# A minibinder against LAMTOR5, mutation by mutation

The target was LAMTOR5, a subunit of the Ragulator complex, which helps signal amino acid availability to mTORC1. Its binding site combined a largely hydrophobic helix face, an exposed β-strand edge, and a patch of sheet beside the N-terminal helix.

Target sequence: MEKELDKHLEETMSNHGVLGTLCADHHGMCLGAKGSVSTEAAGMVTRLSELAGQLDPSSEEDPIICVESDASTLMIKKHDDITMAIHKAKVPT

Starting binder, 65 residues: NNPSDEDRANFRRILRAAEIALLALREAGIRDQATATVDGHPFRVRVVTPTDPLARLIDRALRRL

Modelled complex:
Amino acid sequence: MEKELDKHLEETMSNHGVLGTLCADHHGMCLGAKGSVSTEAAGMVTRLSELAGQLDPSSEEDPIICVESDASTLMIKKHDDITMAIHKAKVPT
Amino acid sequence: NNPSDEDRANFRRILRAAEIALLALREAGIRDQATATVDGHPFRVRVVTPTDPLARLIDRALRRL
């Protein structure tokens, strides 16, 4: 289980431009983190996904939080009691 | 990709920007985007549907868990 999750996070990190990734459980405990994302962020990432859900509690879809700057993008999504964050560099197209 | 110190600093800023913007959205009622400024850096925060190309990346990653 732990080895499979670590391998999964490494595979996500290998995507073009990915700077960091994190997974947290529904308690806000870090399940794993790599790159630019620290394990300390797990609680906040979980809280942010909960806040996003509160914006439209009647929605059946889990919201995706997208934060953009000139330098990078952060995406956060919850699925089945797991919240994942991906920090990605802005890549030229 | 090996993250730099700047990449780590950008992560801290972007996470704080997300907090500021989502709290503002909740206080103001339903709006699907907001802006925030952290340390002089502007950020745009959106709550999006799965049509965004980056959403496909995170959806694929989550499905493999």

The binder laid helix 1 against the target's helix face, paired strand 2 with the exposed edge, and rested helix 2 on the sheet. All structures and outcomes were computed, with no confirmation by experiment. Each step mutated the best design so far, called the reference, and was compared with it. Only improvements were carried forward.

## Step 1: D59W

The predicted grip of the D59W variant neither tightened nor loosened. In binder helix 2, D59 had formed a salt bridge with target K77. Tryptophan gave up the charge but lay against target E61, K77 and H79, so broader packing may have offset the loss.

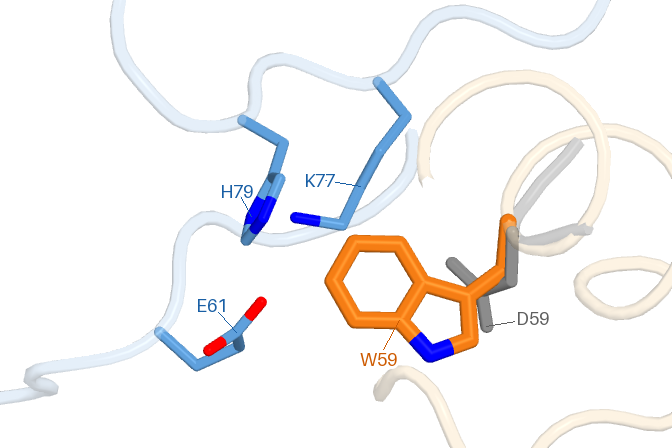
D59W with target E61, K77 and H79, showing the old side chain in gray, the new one in orange and target residues in blue. Only one of the repeated predictions is pictured each time, with dashes for its possible hydrogen bonds; the text goes by what most predictions agree on, which may be fewer bonds.

## Step 2: L65Q

When it came to L65Q, modelled binding stayed where it was. The binder's last residue had touched target L5, H8 and I82, whereas glutamine found no lasting partner. Binder R64 also lost its salt bridge to target E11, which suggests that these contacts at the chain end contributed little.

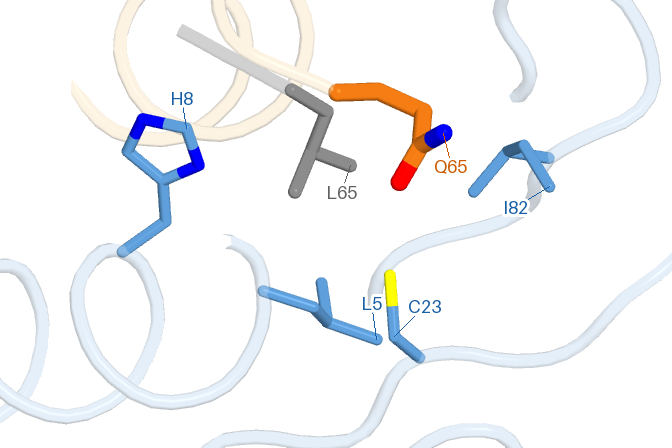
L65Q with target L5, H8, C23 and I82.

## Step 3: L15M+L54M+L65I

For L15M+L54M+L65I, the computed verdict was an equivalent binder. In helix 1, the longer, flexible M15 kept target M44 and L48 and also reached target V45 and L74. Binder position 54 stayed on the fringe, and binder I65 retained only target L5. The changes may have cancelled out, or each may have mattered little.

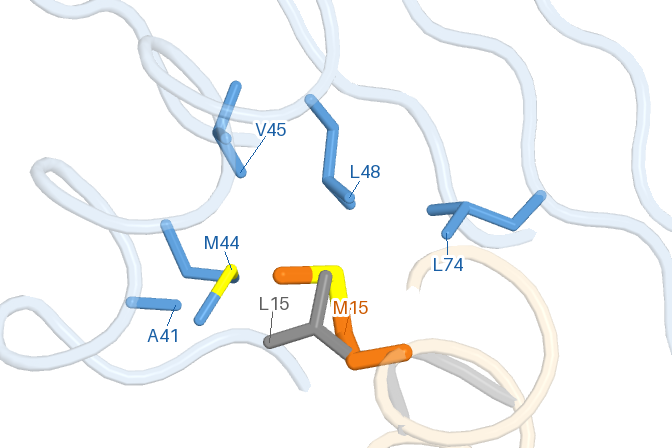
L15M with target M44, V45, L48 and L74.

## Step 4: L25F+F43L+L57W

The takeaway for L25F+F43L+L57W was that predicted binding deteriorated. Binder F25 met target L55 as leucine had. On strand 2, F43L kept target S69 but lost the hydrophobic V67. In helix 2, W57 added target V18 and M75 to leucine's partners, while neighbouring binder I58 lost target I76 and M84. The bulky indole may have disturbed that packing, or the missing ring at position 43 may have mattered more, but neither was tested alone.

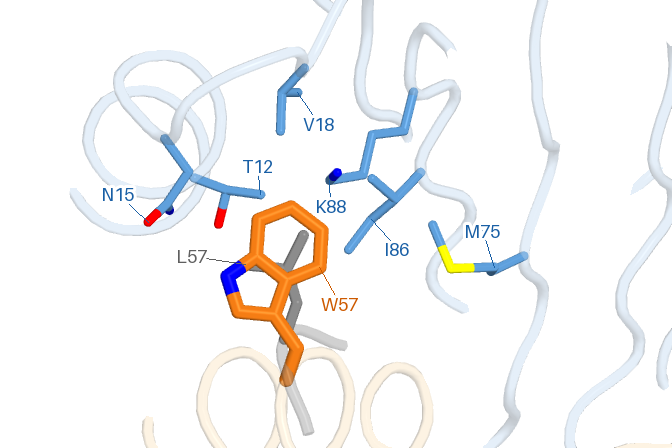
L57W with target N15, V18, M75, I86 and K88.

## Step 5: V48L+D59W+A61T

Once V48L+D59W+A61T was made, the binder was expected to grip about as tightly as the reference. On strand 2, L48 kept the backbone hydrogen bond to target I64 and extended to target C66. Binder W59 again traded its salt bridge for packing, and binder T61 added a hydrogen bond to target T12. Together, the extra contacts brought no net benefit.

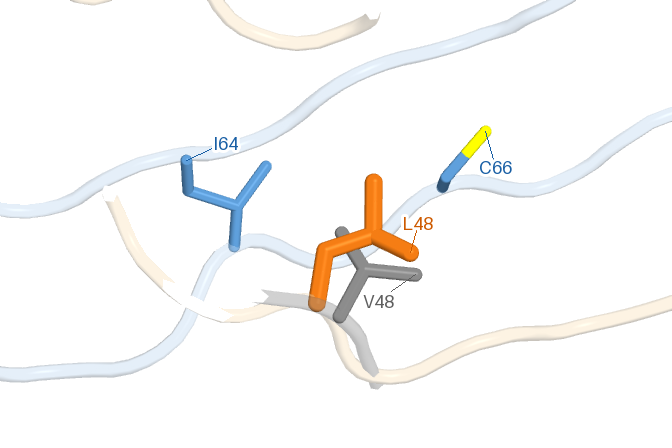
V48L with target I64 and C66.

## Step 6: L62S

The modelled grip of the L62S variant tightened, and it became the reference. In helix 2, leucine had rested on target K77, H79 and M84, while serine touched only K77. Elsewhere, binder L54 gained target C66 and binder L65 gained target C23, although binder R63 came near the like charge of target K77. A smaller side chain may have let the helix settle more comfortably on the sheet, since its own contacts did not explain the gain.

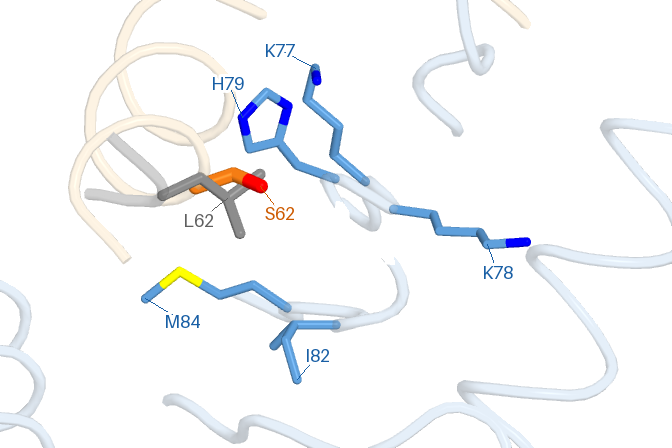
L62S with target K77, H79 and M84.

## Step 7: R26V

With R26V, predicted binding stayed where it was. In helix 1, arginine had packed against target L51 and hydrogen-bonded to target Q54. Valine lost that bond but touched both L51 and L55 on the target, apparently a fair exchange on this leucine-rich surface.

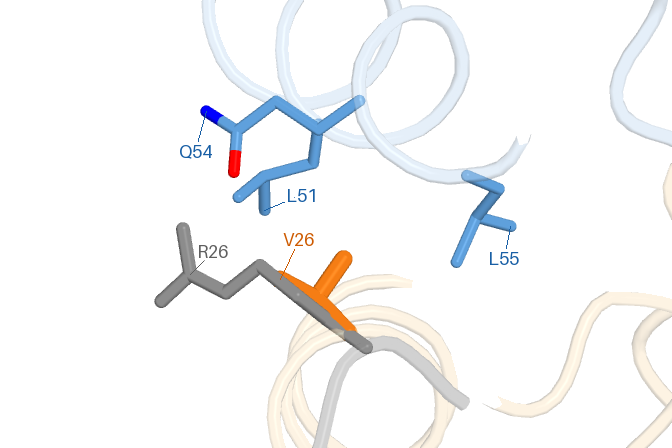
R26V with target L51, Q54 and L55.

## Step 8: N1T

The computed verdict on N1T was an equivalent binder. The binder's first residue had hydrogen-bonded to the backbone of target M13 and V18, and threonine kept only the bond to V18. An exposed bond at a flexible terminus competes with water and was probably worth little.

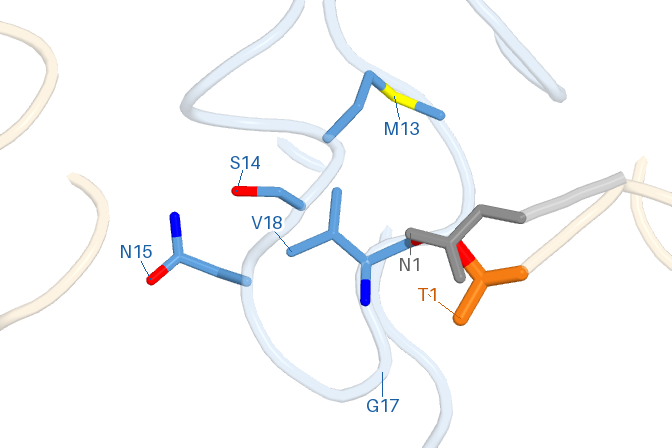
N1T with target M13, N15 and V18.

## Step 9: D7E+I30M+L65R

For D7E+I30M+L65R, the takeaway was that modelled binding deteriorated. In helix 1, D7E lost contact with target L19, while binder loop residue 30 still only grazed target L55. L65R gave up target H8, C23 and I82, a partly hydrophobic patch that would offer a charged side chain little. Either loss could have contributed, though L65Q had shed its contacts harmlessly in the starting design.

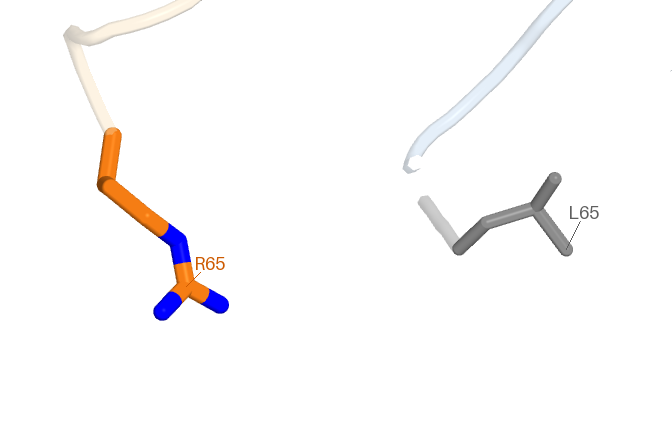
L65R, with the old binder laid onto the new pose and no target residue close enough to draw.

## Step 10: I14S+R44L+P50A

Once I14S+R44L+P50A was made, the binder was predicted to grip more tightly than the reference, which it replaced. In helix 1, S14 still touched target V67 and L74 but left T73. Nearby, binder N10 gained hydrogen bonds to target S69, S72 and H87. On strand 2, L44 preserved the backbone bond to target E68, and in the following loop A50 only brushed target I64, where proline had packed.

Positions 10 and 14 lay about a helical turn apart, so trimming the isoleucine may have let N10 reach its polar partners. That remained an inference, because the three mutations came together.

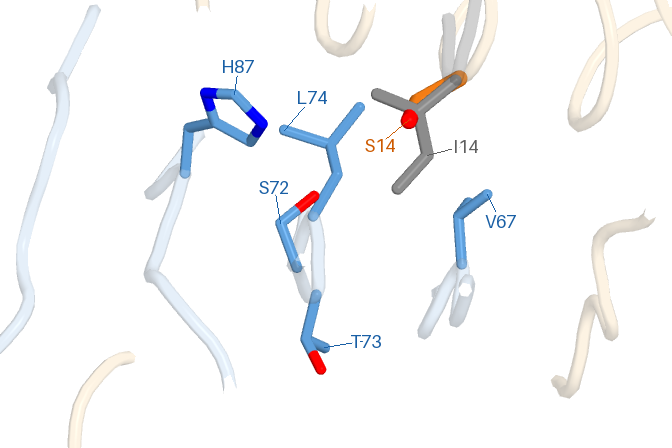
I14S with target V67, S72, T73, L74 and H87.

## Step 11: I58V

The computed grip of the I58V variant was neither tighter nor looser. In helix 2, valine kept target M75, K77 and I86 but no longer reached I76 or A85. A shorter branched hydrophobe seemed sufficient for this part of the sheet.

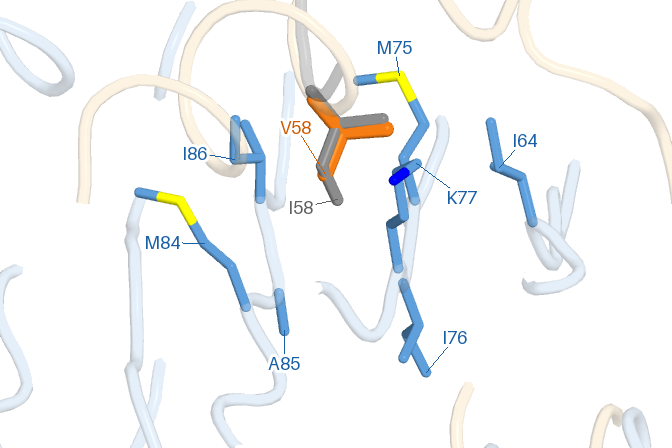
I58V with target M75, I76, K77, A85 and I86.

## Step 12: L25V

When it came to L25V, predicted binding was unchanged. Valine touched target L55 just as leucine had, which may explain the tolerance. Other helix 1 contacts shifted without net cost, including loss of the salt bridge between binder E19 and target R47.

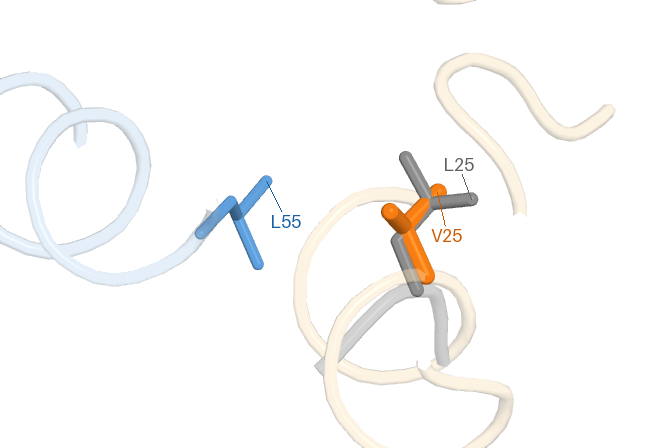
L25V with target L55.

## Step 13: A55G

For A55G, the modelled verdict was an equivalent binder. In helix 2, alanine's methyl group had rested on target I64, which glycine scarcely reached. Binder I58 picked up that contact, perhaps compensating.

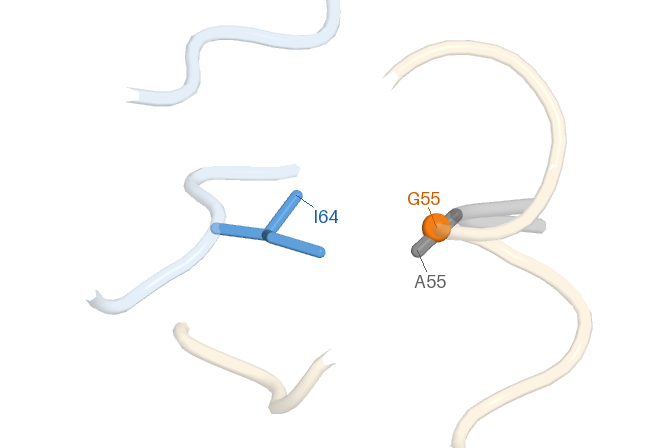
A55G with target I64.

## Step 14: A18S+P42S+R60P

The takeaway for A18S+P42S+R60P was that expected binding deteriorated. Direct contacts changed little: binder position 18 still met target L48, position 42 skimmed target E68 and S69, and position 60 had no stable partner. However, proline lacks the backbone hydrogen that a helix needs, and in helix 2, A55 lost target I64 while L57 lost target N15. Helix distortion was one plausible cause, and a polar serine against the target's leucine was another.

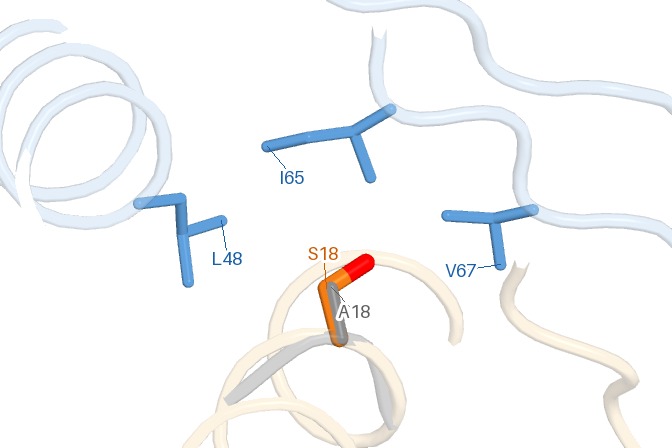
A18S with target L48, I65 and V67.

## Step 15: R26L

Once R26L was made, the binder was predicted to hold on about as tightly as the reference. Leucine replaced the hydrogen bond to target Q54 with packing across target L51, Q54 and L55. As with valine, nonpolar contact seemed to stand in for the polar one.

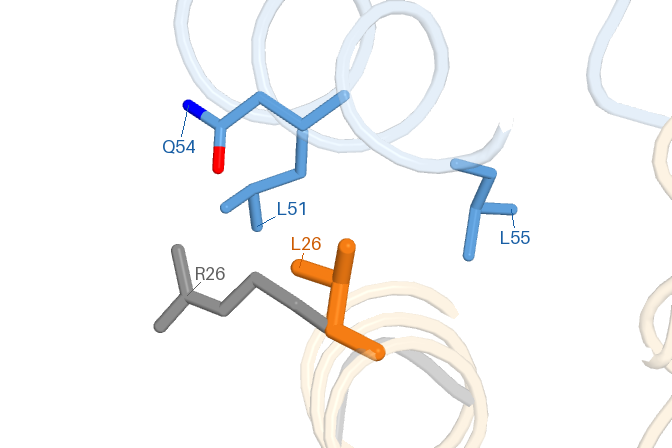
R26L with target L51, Q54 and L55.

## Step 16: E19F+R26I+T49K

The modelled grip of the E19F+R26I+T49K variant neither tightened nor loosened. In helix 1, F19 surrendered the salt bridge to target R47 and spread over target M44, R47, L48 and L51. Binder I26 packed as L26 had, and binder loop residue K49 formed a salt bridge with target D56. These gains and losses may have balanced.

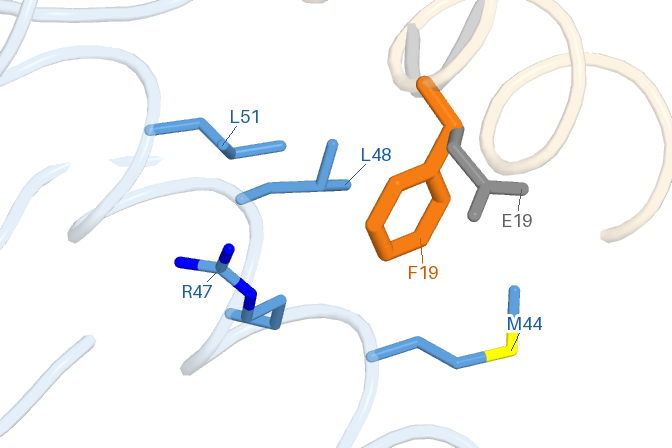
E19F with target M44, R47, L48 and L51.

## Step 17: A61Q

With A61Q, predicted binding got better, and the mutation was kept. In helix 2, alanine had offered a backbone hydrogen bond to target H8 and contact with target M84. Glutamine retained both, packed against target H8 and I86, and hydrogen-bonded to target E11 and T12. Binder R60 also gained a bond to target N15.

Glutamine's length and terminal amide probably suited a spot between hydrophobic sheet and polar helix. The shorter threonine in step 5 had reached T12 without a net gain, though among other mutations and in an earlier reference.

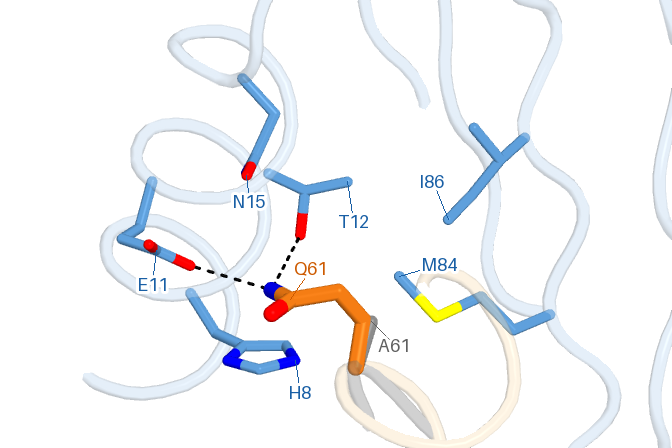
A61Q with target H8, E11, T12, M84 and I86.

## The final design

The best design carried I14S+R44L+P50A+A61Q+L62S and ranked far above the start in predicted binding.

Final sequence: NNPSDEDRANFRRSLRAAEIALLALREAGIRDQATATVDGHPFLVRVVTATDPLARLIDRQSRRL

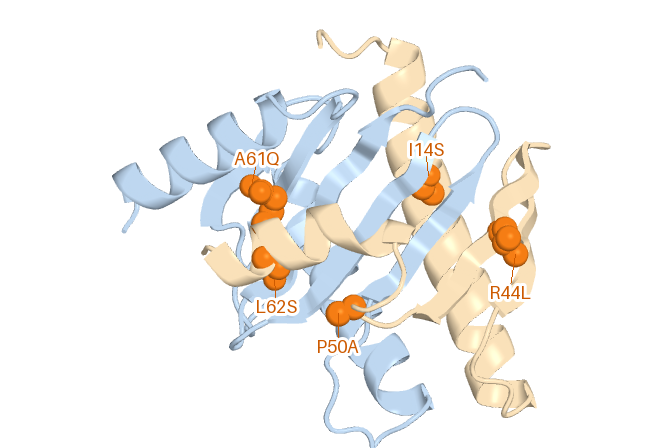
The final complex, with the target in pale blue, the binder in pale orange and side chains that differ from the start as orange spheres.

## What LAMTOR5 wants from a binder

The predictions favored designs with a hydrophobic face on helix 1, where binder F11, L15, A18, L22, L23 and L25 covered the target helix from A41 to L55 and nearby L74. Binder positions 44, 46 and 48 paired through their backbones with target E68, C66 and I64, with binder F43 packed alongside. In helix 2, aliphatic L57 and I58 covered the sheet around target I86. Several of these positions were never varied, so their importance was inferred from contacts.

Around that core, the predictions favored a small serine at binder position 62 and a long hydrogen-bonding glutamine at 61. They also favored serine at 14, tested only with L44 and A50, in a design where binder N10 bonded to target S69, S72 and H87. Binder position 26 accepted arginine or aliphatic residues, position 59 accepted aspartate or tryptophan, and extra hydrophobic contact at either brought no predicted gain.

The changes to avoid were less certain, because every setback involved several mutations. The suspects on the binder were proline within helix 2, a polar residue at 18, a bulky ring at 57, removal of the ring at 43, glutamate at 7 and arginine at 65.